# Antibody replacements at the interface with a Thalassomonas DUF2802 protein

The target is a DUF2802 domain-containing protein from Thalassomonas, possibly one domain of it. Its site is largely helical, with hydrophobic side chains and neighbouring acidic loops.

Target: MLLEAQVQAYPLLMEELQASVAEQQALMAAMDEKHDHRGTEHEQVSKQLTHRVKVVQDELAKLKEMFEQHQDQQPEDKLYSRAYKLAELGADVEEIINECDLPRAEAEMLLSVYKKKIR

Starting antibody Fv: VH: QVQLVQSGAEVKKPGSSVKVSCKASGYNFEDGSINWVRQAPGQGLEYLGIILIMFDAINYNEKFKGRVTITADKSTSTAYMELSSLRSEDTAVYYCARFVHDSGNSGTGKAVWGQGTMVTVSS VL: DVVMTQSPLSLPVTLGQPASISCRSSQSLLYSSGNNDLYWFQQRPGQSPRRLIYQGSKRASGVPDRFSGSGSGTDFTLKISRVEAEDVGVYYCMQVFKFPLTFGQGTKLEIK

Backbone model:
Amino acid sequence: MLLEAQVQAYPLLMEELQASVAEQQALMAAMDEKHDHRGTEHEQVSKQLTHRVKVVQDELAKLKEMFEQHQDQQPEDKLYSRAYKLAELGADVEEIINECDLPRAEAEMLLSVYKKKIR
Amino acid sequence: QVQLVQSGAEVKKPGSSVKVSCKASGYNFEDGSINWVRQAPGQGLEYLGIILIMFDAINYNEKFKGRVTITADKSTSTAYMELSSLRSEDTAVYYCARFVHDSGNSGTGKAVWGQGTMVTVSS
Amino acid sequence: DVVMTQSPLSLPVTLGQPASISCRSSQSLLYSSGNNDLYWFQQRPGQSPRRLIYQGSKRASGVPDRFSGSGSGTDFTLKISRVEAEDVGVYYCMQVFKFPLTFGQGTKLEIK
């Protein structure tokens, strides 16, 4: 629920950030056209804009990393846990193979372990 | 990335024991299995056994039953294989491996082999 | 135990030509869903084995599409459509249907 809202909001956030970066780049270009009297002001503004672009890039990298970590925590880490749950629900060996990507030999061993535990 | 890293080569005398370690990374160690396979120099592959980590459940190839002991340490994500009463015929490269289907469903279904551990048994 | 038999055991091939390796099991590896529990591995000189094919015919991720697997039940075939220099090594079939897991004897692929 909250995760779905966050995922749906990301493209809009990306558009907003891209627009901000484009505005800052345009400001930098306008200042480069003035020469003598604004040399020091130019350098200060250019440094400020460069820093803000870097901050946005770093924030985007962090957000990308968080999104990738969240995706990677999904079903791959639960093959045997999922297989065991299927065994509790009465699944046969072939259902476990298909749902959990286990070799038949391993799935049968897992079922054998489960059946010994419930005795 | 899914990786299995094994302990270094060993030279042993006949009658002694060897214990090979296999450290897993890149996946949830408890949610999987470790198989042990060996390959004598210039020969084919031979299966030793498997451990299902979550359940500490083990199946040994009967050919080696009584000489092979497979264990795992969940806190270090490391599996172990110990072969006792070594003979010169036990000279081989010992591999740990994870065998699952390529998981189009889960994304981690990769068969992965360790780099191998050479065990040399000589008098 | 399920016996896995490969042929040929030695396979010299001209670079760029196709290669074909046969694997036969002593019992069916087919289960009722239609899948076969057979893997194909490649072992390059001095390296650990690497999986090429799983479930008889499905190519593992990162494996070039010149490798393909076919067959069902007891008879399986690995094909390389166009052999490259990097394909030199020993190829094994392995059944993962029942314990103990068993391997074919290996097929050594060499460039003529």

All structures and effects on binding described here are computed predictions, not laboratory measurements. Numbering runs sequentially along each chain.

Initially, heavy-chain CDR-H2 covers a hydrophobic patch formed by target Tyr80, Tyr84, Met109, Leu110 and Val113. CDR-H1 meets target Asp77 to Ser81, CDR-H3 meets Asp101 and Leu102, and the light chain lies around Glu94, Arg104 and Ala105. Each design is made from, and compared with, the best so far, called the reference.

## CDR-H3 and the neighbouring loops

Design 1 combines heavy-chain S106G+T108V. Ser106 has no stable target contact, and Thr108 only grazes target Glu76 and Leu79. Predicted binding is essentially unchanged. Val108 rests against target Pro75 and Glu76, and heavy-chain Arg98 gains a salt bridge to Glu76, but these additions bring no evident benefit.

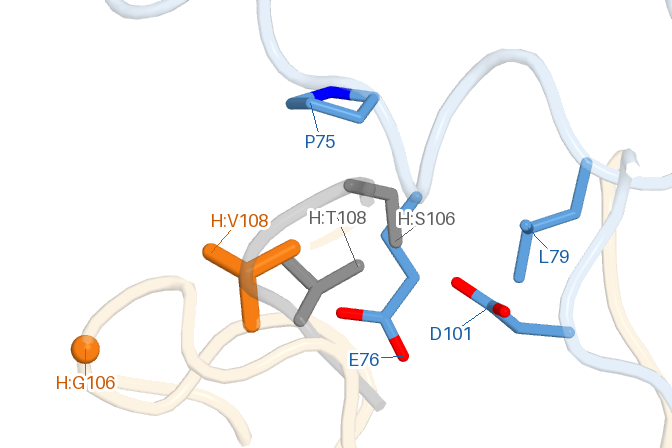
Heavy-chain S106G+T108V near target Pro75, Glu76, Leu79 and Asp101, with old side chains gray, new ones orange and target residues blue. Dashes in these pictures mark polar contacts in a single prediction; the description keeps to bonds found in a majority of the models.

Design 2 pairs heavy-chain S106E with light-chain F99P, removing a ring that contacts target Ala105, Glu106 and Met109. It ranks about level with the reference. Pro99 retains only Ala105, while heavy-chain Leu52 picks up target Glu106 and light-chain Ser33 hydrogen-bonds to target Asn98, possibly compensating.

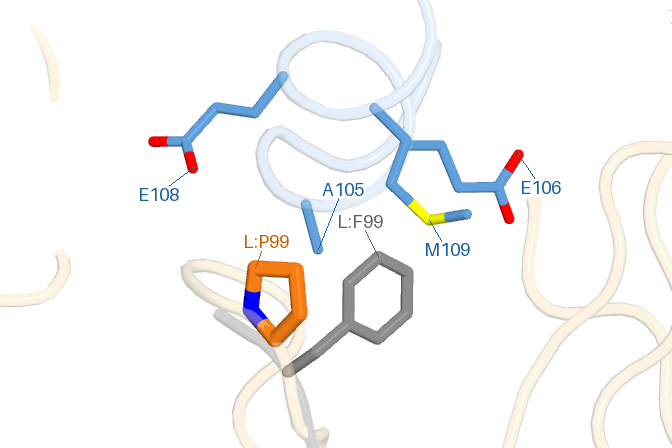
Light-chain F99P beside target Ala105, Glu106, Glu108 and Met109.

Design 3 carries heavy-chain H101N+S106D. His101 lies against target Asp101 and Leu102 and hydrogen-bonds to their backbone. No change in affinity is expected. Asn101 loses the packing against Leu102 but preserves the hydrogen bonds, suggesting that the ring is dispensable.

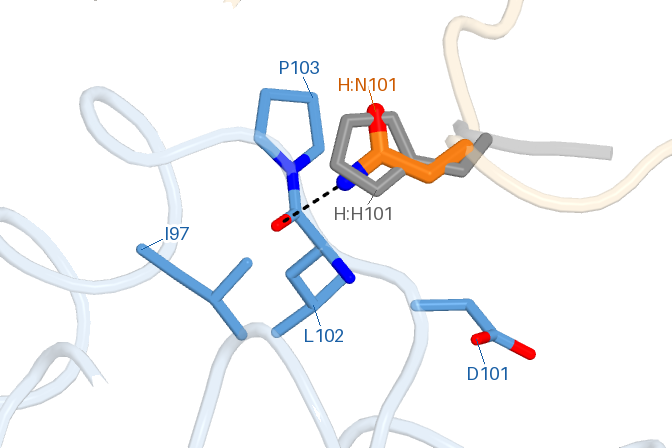
Heavy-chain H101N with target Ile97, Asp101, Leu102 and Pro103.

Design 4 joins heavy-chain S106D to light-chain S33H, where the serine backbone hydrogen-bonds to target Glu94. The modelled interface holds steady. Light-chain His33 and Ser32 now bond to target Asn98, while light-chain Tyr31 leaves Glu94, so contacts appear to be traded with little net gain.

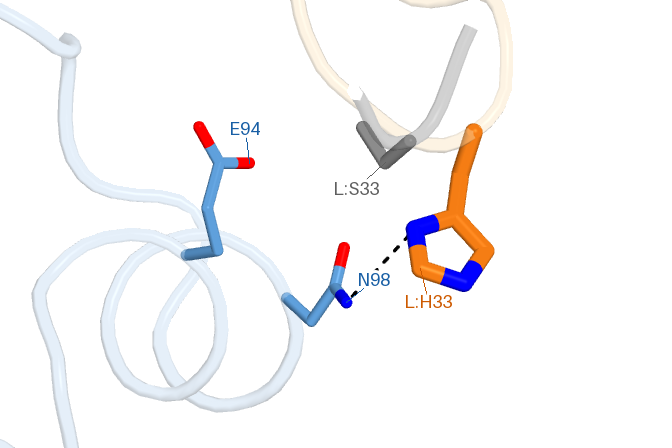
Light-chain S33H near target Glu94 and Asn98.

Design 5 introduces heavy-chain V100Y+T108Y and light-chain F97V. Val100 and Thr108 only skim the target, whereas Phe97 lies against target Arg104 and shares a backbone hydrogen bond with Ala105. Predicted binding stays similar. Both tyrosines reach target Leu79, but Val97 makes only glancing contact. Heavy-chain gains may offset light-chain losses.

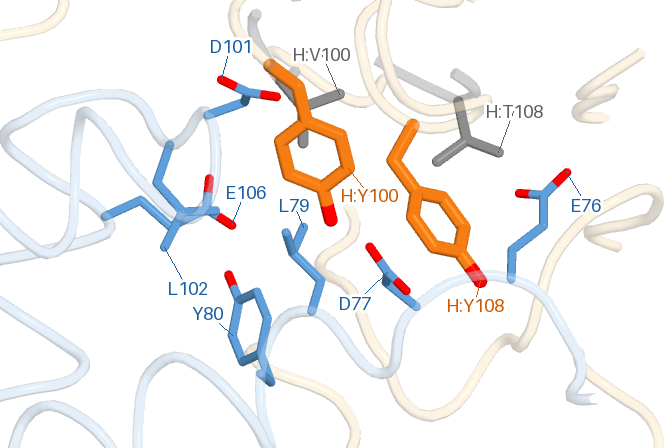
Heavy-chain V100Y+T108Y among target residues including Glu76, Asp77, Leu79 and Leu102.

Design 6 makes heavy-chain G32F+S103R+S106H. Gly32 brushes target Tyr80, and Ser103 contacts target Asp101. The ranking hardly moves. Phe32 meets target Asp77 and Leu79, Arg103 forms a salt bridge with Asp101, and His106 stays free. The charge pair may barely repay the cost of shedding water.

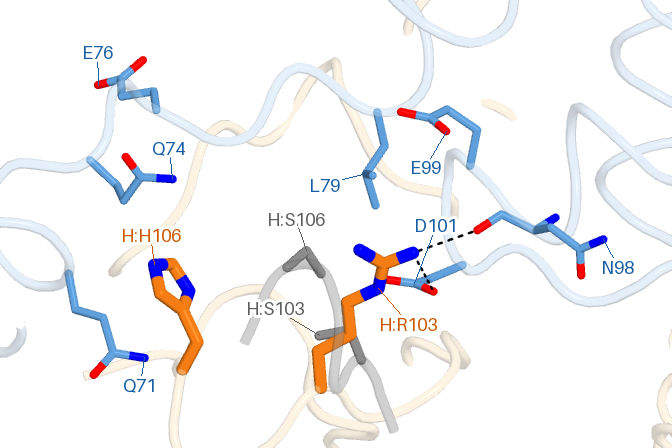
Heavy-chain S103R+S106H with target residues including Glu76, Glu99 and Asp101.

Design 7 contains heavy-chain N28H+S106D, with Asn28 initially at the edge of target Asp77. Expected affinity is about the same. His28 only grazes target Glu76 and Asp106 finds no steady partner, so both probably contribute little. The starting antibody remains the reference.

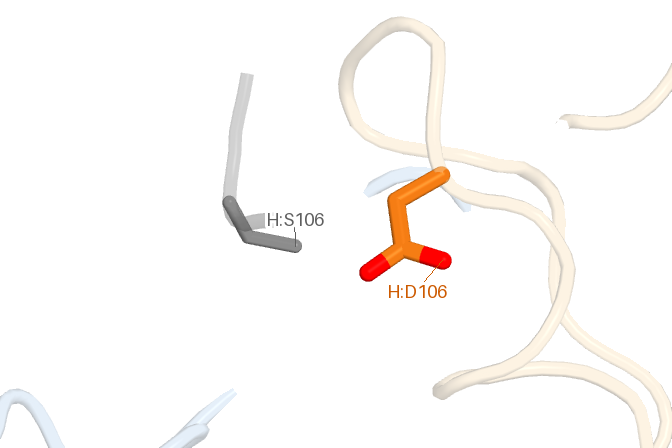
Heavy-chain S106D, with the old binder laid onto the new pose and no target residue close enough to draw.

Design 8 combines heavy-chain G32S+H101N with light-chain F97Y. Gly32 borders target Tyr80, His101 engages target Asp101 and Leu102, and Phe97 engages target Arg104 and Ala105. The modelled interface improves, and this design becomes the reference. The new residues largely repeat the old contacts, but heavy-chain Asp31 gains a hydrogen bond to target Ser81, and heavy-chain Ser33 settles against Tyr80. Ser32 may adjust CDR-H1, although no single replacement can be credited.

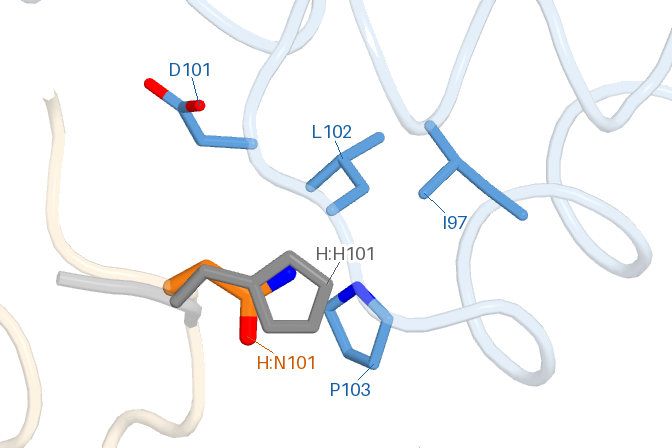
Heavy-chain H101N beside target Ile97, Asp101, Leu102 and Pro103.

Design 9 pairs heavy-chain G109L with light-chain A60D, at positions without stable target contact. Predicted binding is stronger, and both replacements enter the reference. Leu109 reaches target Glu76 and Leu79, as heavy-chain Val100 loses its contact with Leu79. Asp60 stays off the target. Added surface burial by leucine is a plausible cause, though it is not tested alone.

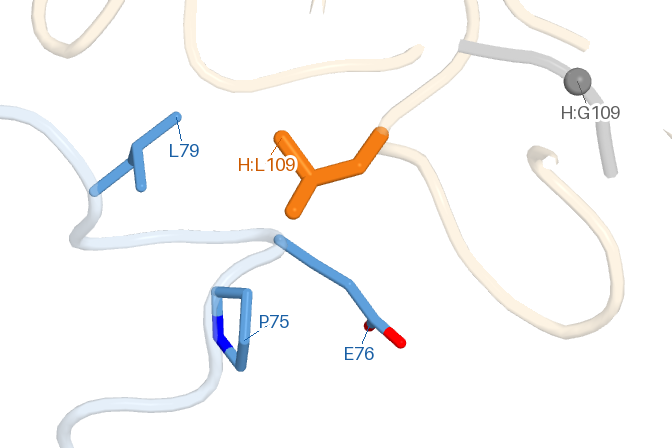
Heavy-chain G109L near target Pro75, Glu76 and Leu79, with the old binder laid onto the new pose.

## CDR-H2 and the hydrophobic patch

Design 10 carries heavy-chain L52W and light-chain F99L. Leu52 sits on target Met109 and Leu110, and Phe99 on target Ala105, Glu106 and Met109. The modelled interface deteriorates sharply. Trp52 adds contact with target Tyr80, but Leu99 loses Glu106, and heavy-chain Asp31 loses target Asp77 and Leu79. The bulky indole may disturb neighbouring CDR-H1, although Leu99 could also contribute.

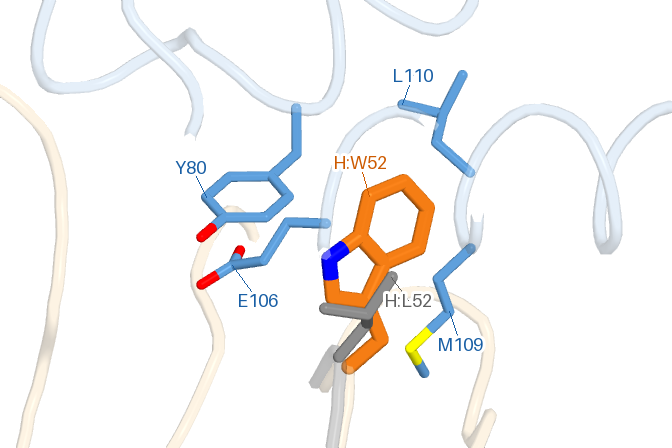
Heavy-chain L52W with target Tyr80, Glu106, Met109 and Leu110.

Design 11 makes heavy-chain I58L+F99S, at residues that lightly touch target Met109 and Glu106, respectively. It ranks alongside the reference and is not retained. The new side chains are equally peripheral, which may explain the tolerance, even though heavy-chain Ser33 and Asn101 lose hydrogen bonds to target Glu106 and Asp101.

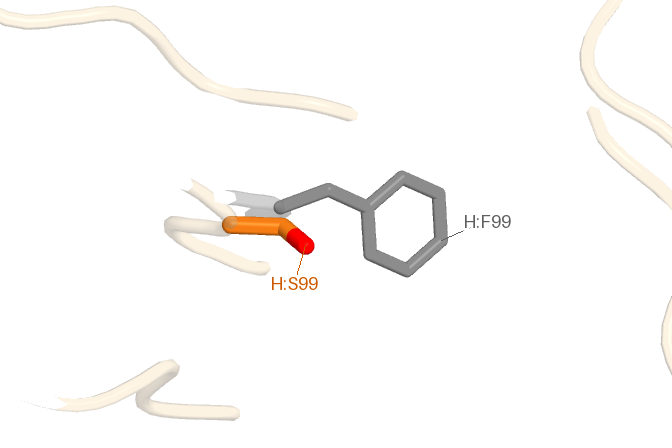
Heavy-chain F99S, with no target residue near enough to draw.

Design 12 combines heavy-chain L52P+G107A with light-chain D37S. Leu52 covers target Met109 and Leu110, and Gly107 skims target Glu76. Asp37 contacts target Pro103 and hydrogen-bonds to the Arg104 backbone. The combination is expected to reduce affinity greatly. Pro52 touches target Tyr80 and Met109 but not Leu110, Ala107 has no stable contact, and Ser37 loses the aspartate's interactions. Poorer hydrophobic coverage, the lost hydrogen bond or proline's backbone constraint could each be responsible.

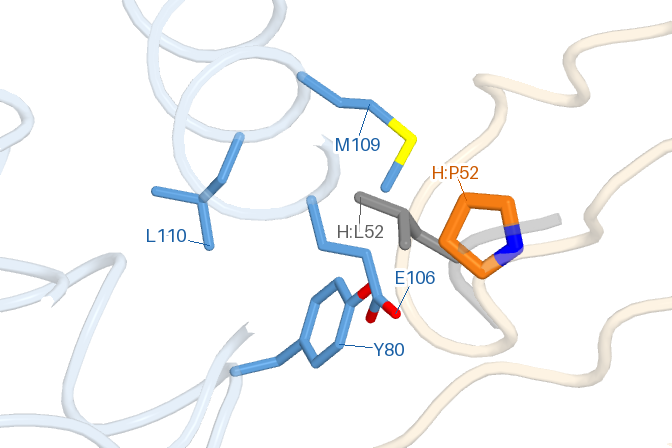
Heavy-chain L52P near target Tyr80, Glu106, Met109 and Leu110.

Design 13 introduces heavy-chain L52D+F55S and light-chain F99W. Leu52 and Phe55 together cover target Tyr84, Met109, Leu110 and Val113, while Phe99 meets target Ala105, Glu106 and Met109. This design ranks far lower. Its placement is too uncertain to assign contacts, but a carboxylate and a small polar side chain probably suit this nonpolar surface poorly.

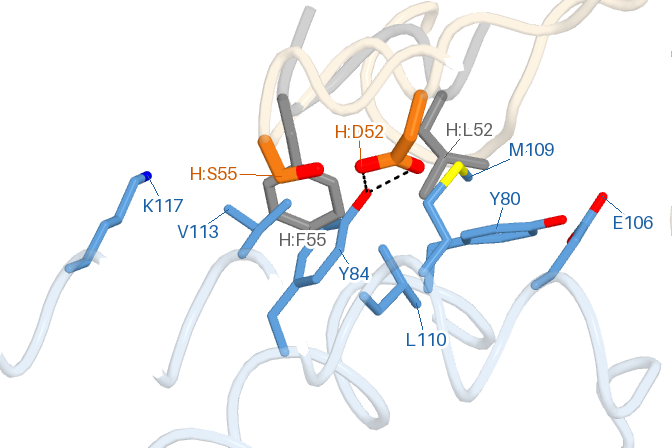
Heavy-chain L52D+F55S with target residues including Tyr80, Tyr84, Met109, Leu110 and Val113.

Design 14 contains heavy-chain F55Y+I58T. Phe55 rests on target Tyr84, Leu110 and Val113, and Ile58 brushes target Met109. Predicted binding is little changed, leaving design 9 as the reference. Tyr55 keeps Tyr84 and Val113, loses Leu110 and hydrogen-bonds to the target Tyr80 backbone, while Thr58 remains marginal. Either aromatic ring seems adequate here.

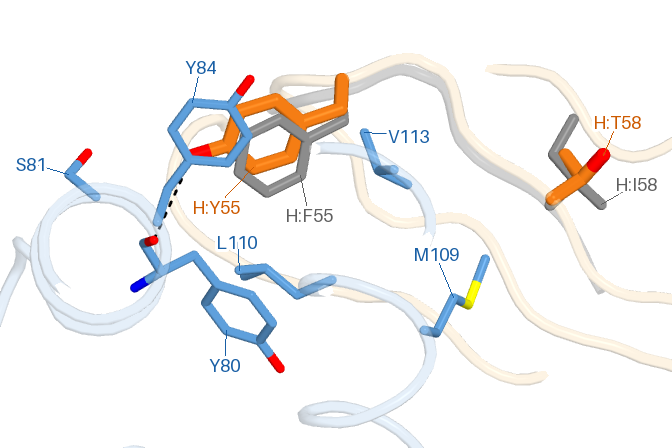
Heavy-chain F55Y+I58T beside target residues including Tyr80, Tyr84, Met109 and Val113.

## CDR-L1 and the helix around target Asn98

Design 15 makes light-chain Y31L+S33N. In the reference, Tyr31 contacts target Ile97, and Ser33 scarcely reaches target Asn98. The pair is expected to enhance affinity and is retained. Leu31 lies against both Ile97 and target Arg104, and Asn33 hydrogen-bonds to Asn98. Light-chain Gln55 also gains a bond to target Asp101, where heavy-chain Asn101 loses packing and rearranges its hydrogen bonding. A compact hydrophobe and a longer polar side chain may fit this helix better, but their effects are not separated.

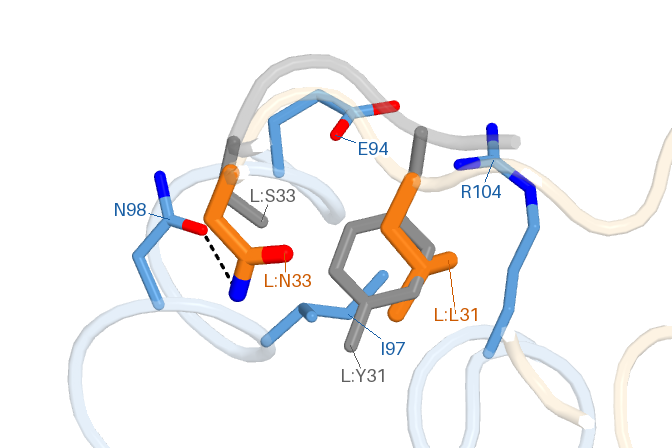
Light-chain Y31L+S33N with target Glu94, Ile97, Asn98 and Arg104.

## The whole interface

Design 15 is the best overall and ranks far higher than the start, with a confidently predicted interface. It carries heavy-chain G32S+H101N+G109L and light-chain Y31L+S33N+A60D+F97Y.

Final Fv: VH: QVQLVQSGAEVKKPGSSVKVSCKASGYNFEDSSINWVRQAPGQGLEYLGIILIMFDAINYNEKFKGRVTITADKSTSTAYMELSSLRSEDTAVYYCARFVNDSGNSGTLKAVWGQGTMVTVSS VL: DVVMTQSPLSLPVTLGQPASISCRSSQSLLLSNGNNDLYWFQQRPGQSPRRLIYQGSKRDSGVPDRFSGSGSGTDFTLKISRVEAEDVGVYYCMQVYKFPLTFGQGTKLEIK

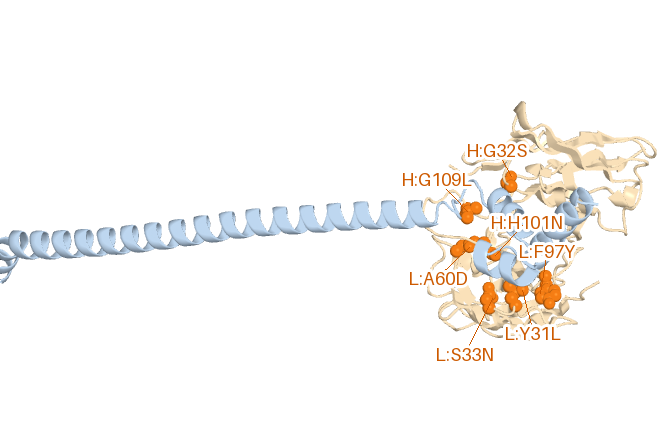
The final complex, with the target pale blue, the binder pale orange and side chains that differ from the start as orange spheres.

The predictions favor leucine at heavy-chain 52 and an aromatic ring at heavy-chain 55 over the target's hydrophobic patch. Around it, they favor hydrogen bonds to the target backbone, from heavy-chain Asp31 at Leu79 to Ser81, and from light-chain Asp37 and the backbone of light-chain 96 and 97 at Arg104 and Ala105. Predicted gains, all made in combinations, accompany small polar residues at heavy-chain 32 and 101, tyrosine at light-chain 97, leucines at heavy-chain 109 and light-chain 31, and asparagine at light-chain 33.

The predictions disfavor tryptophan, proline or aspartate at heavy-chain 52, although each comes with other replacements that may share the blame. They show no evident benefit from varying heavy-chain 58, 106 or 108, or from adding a salt bridge to the target's acidic loops.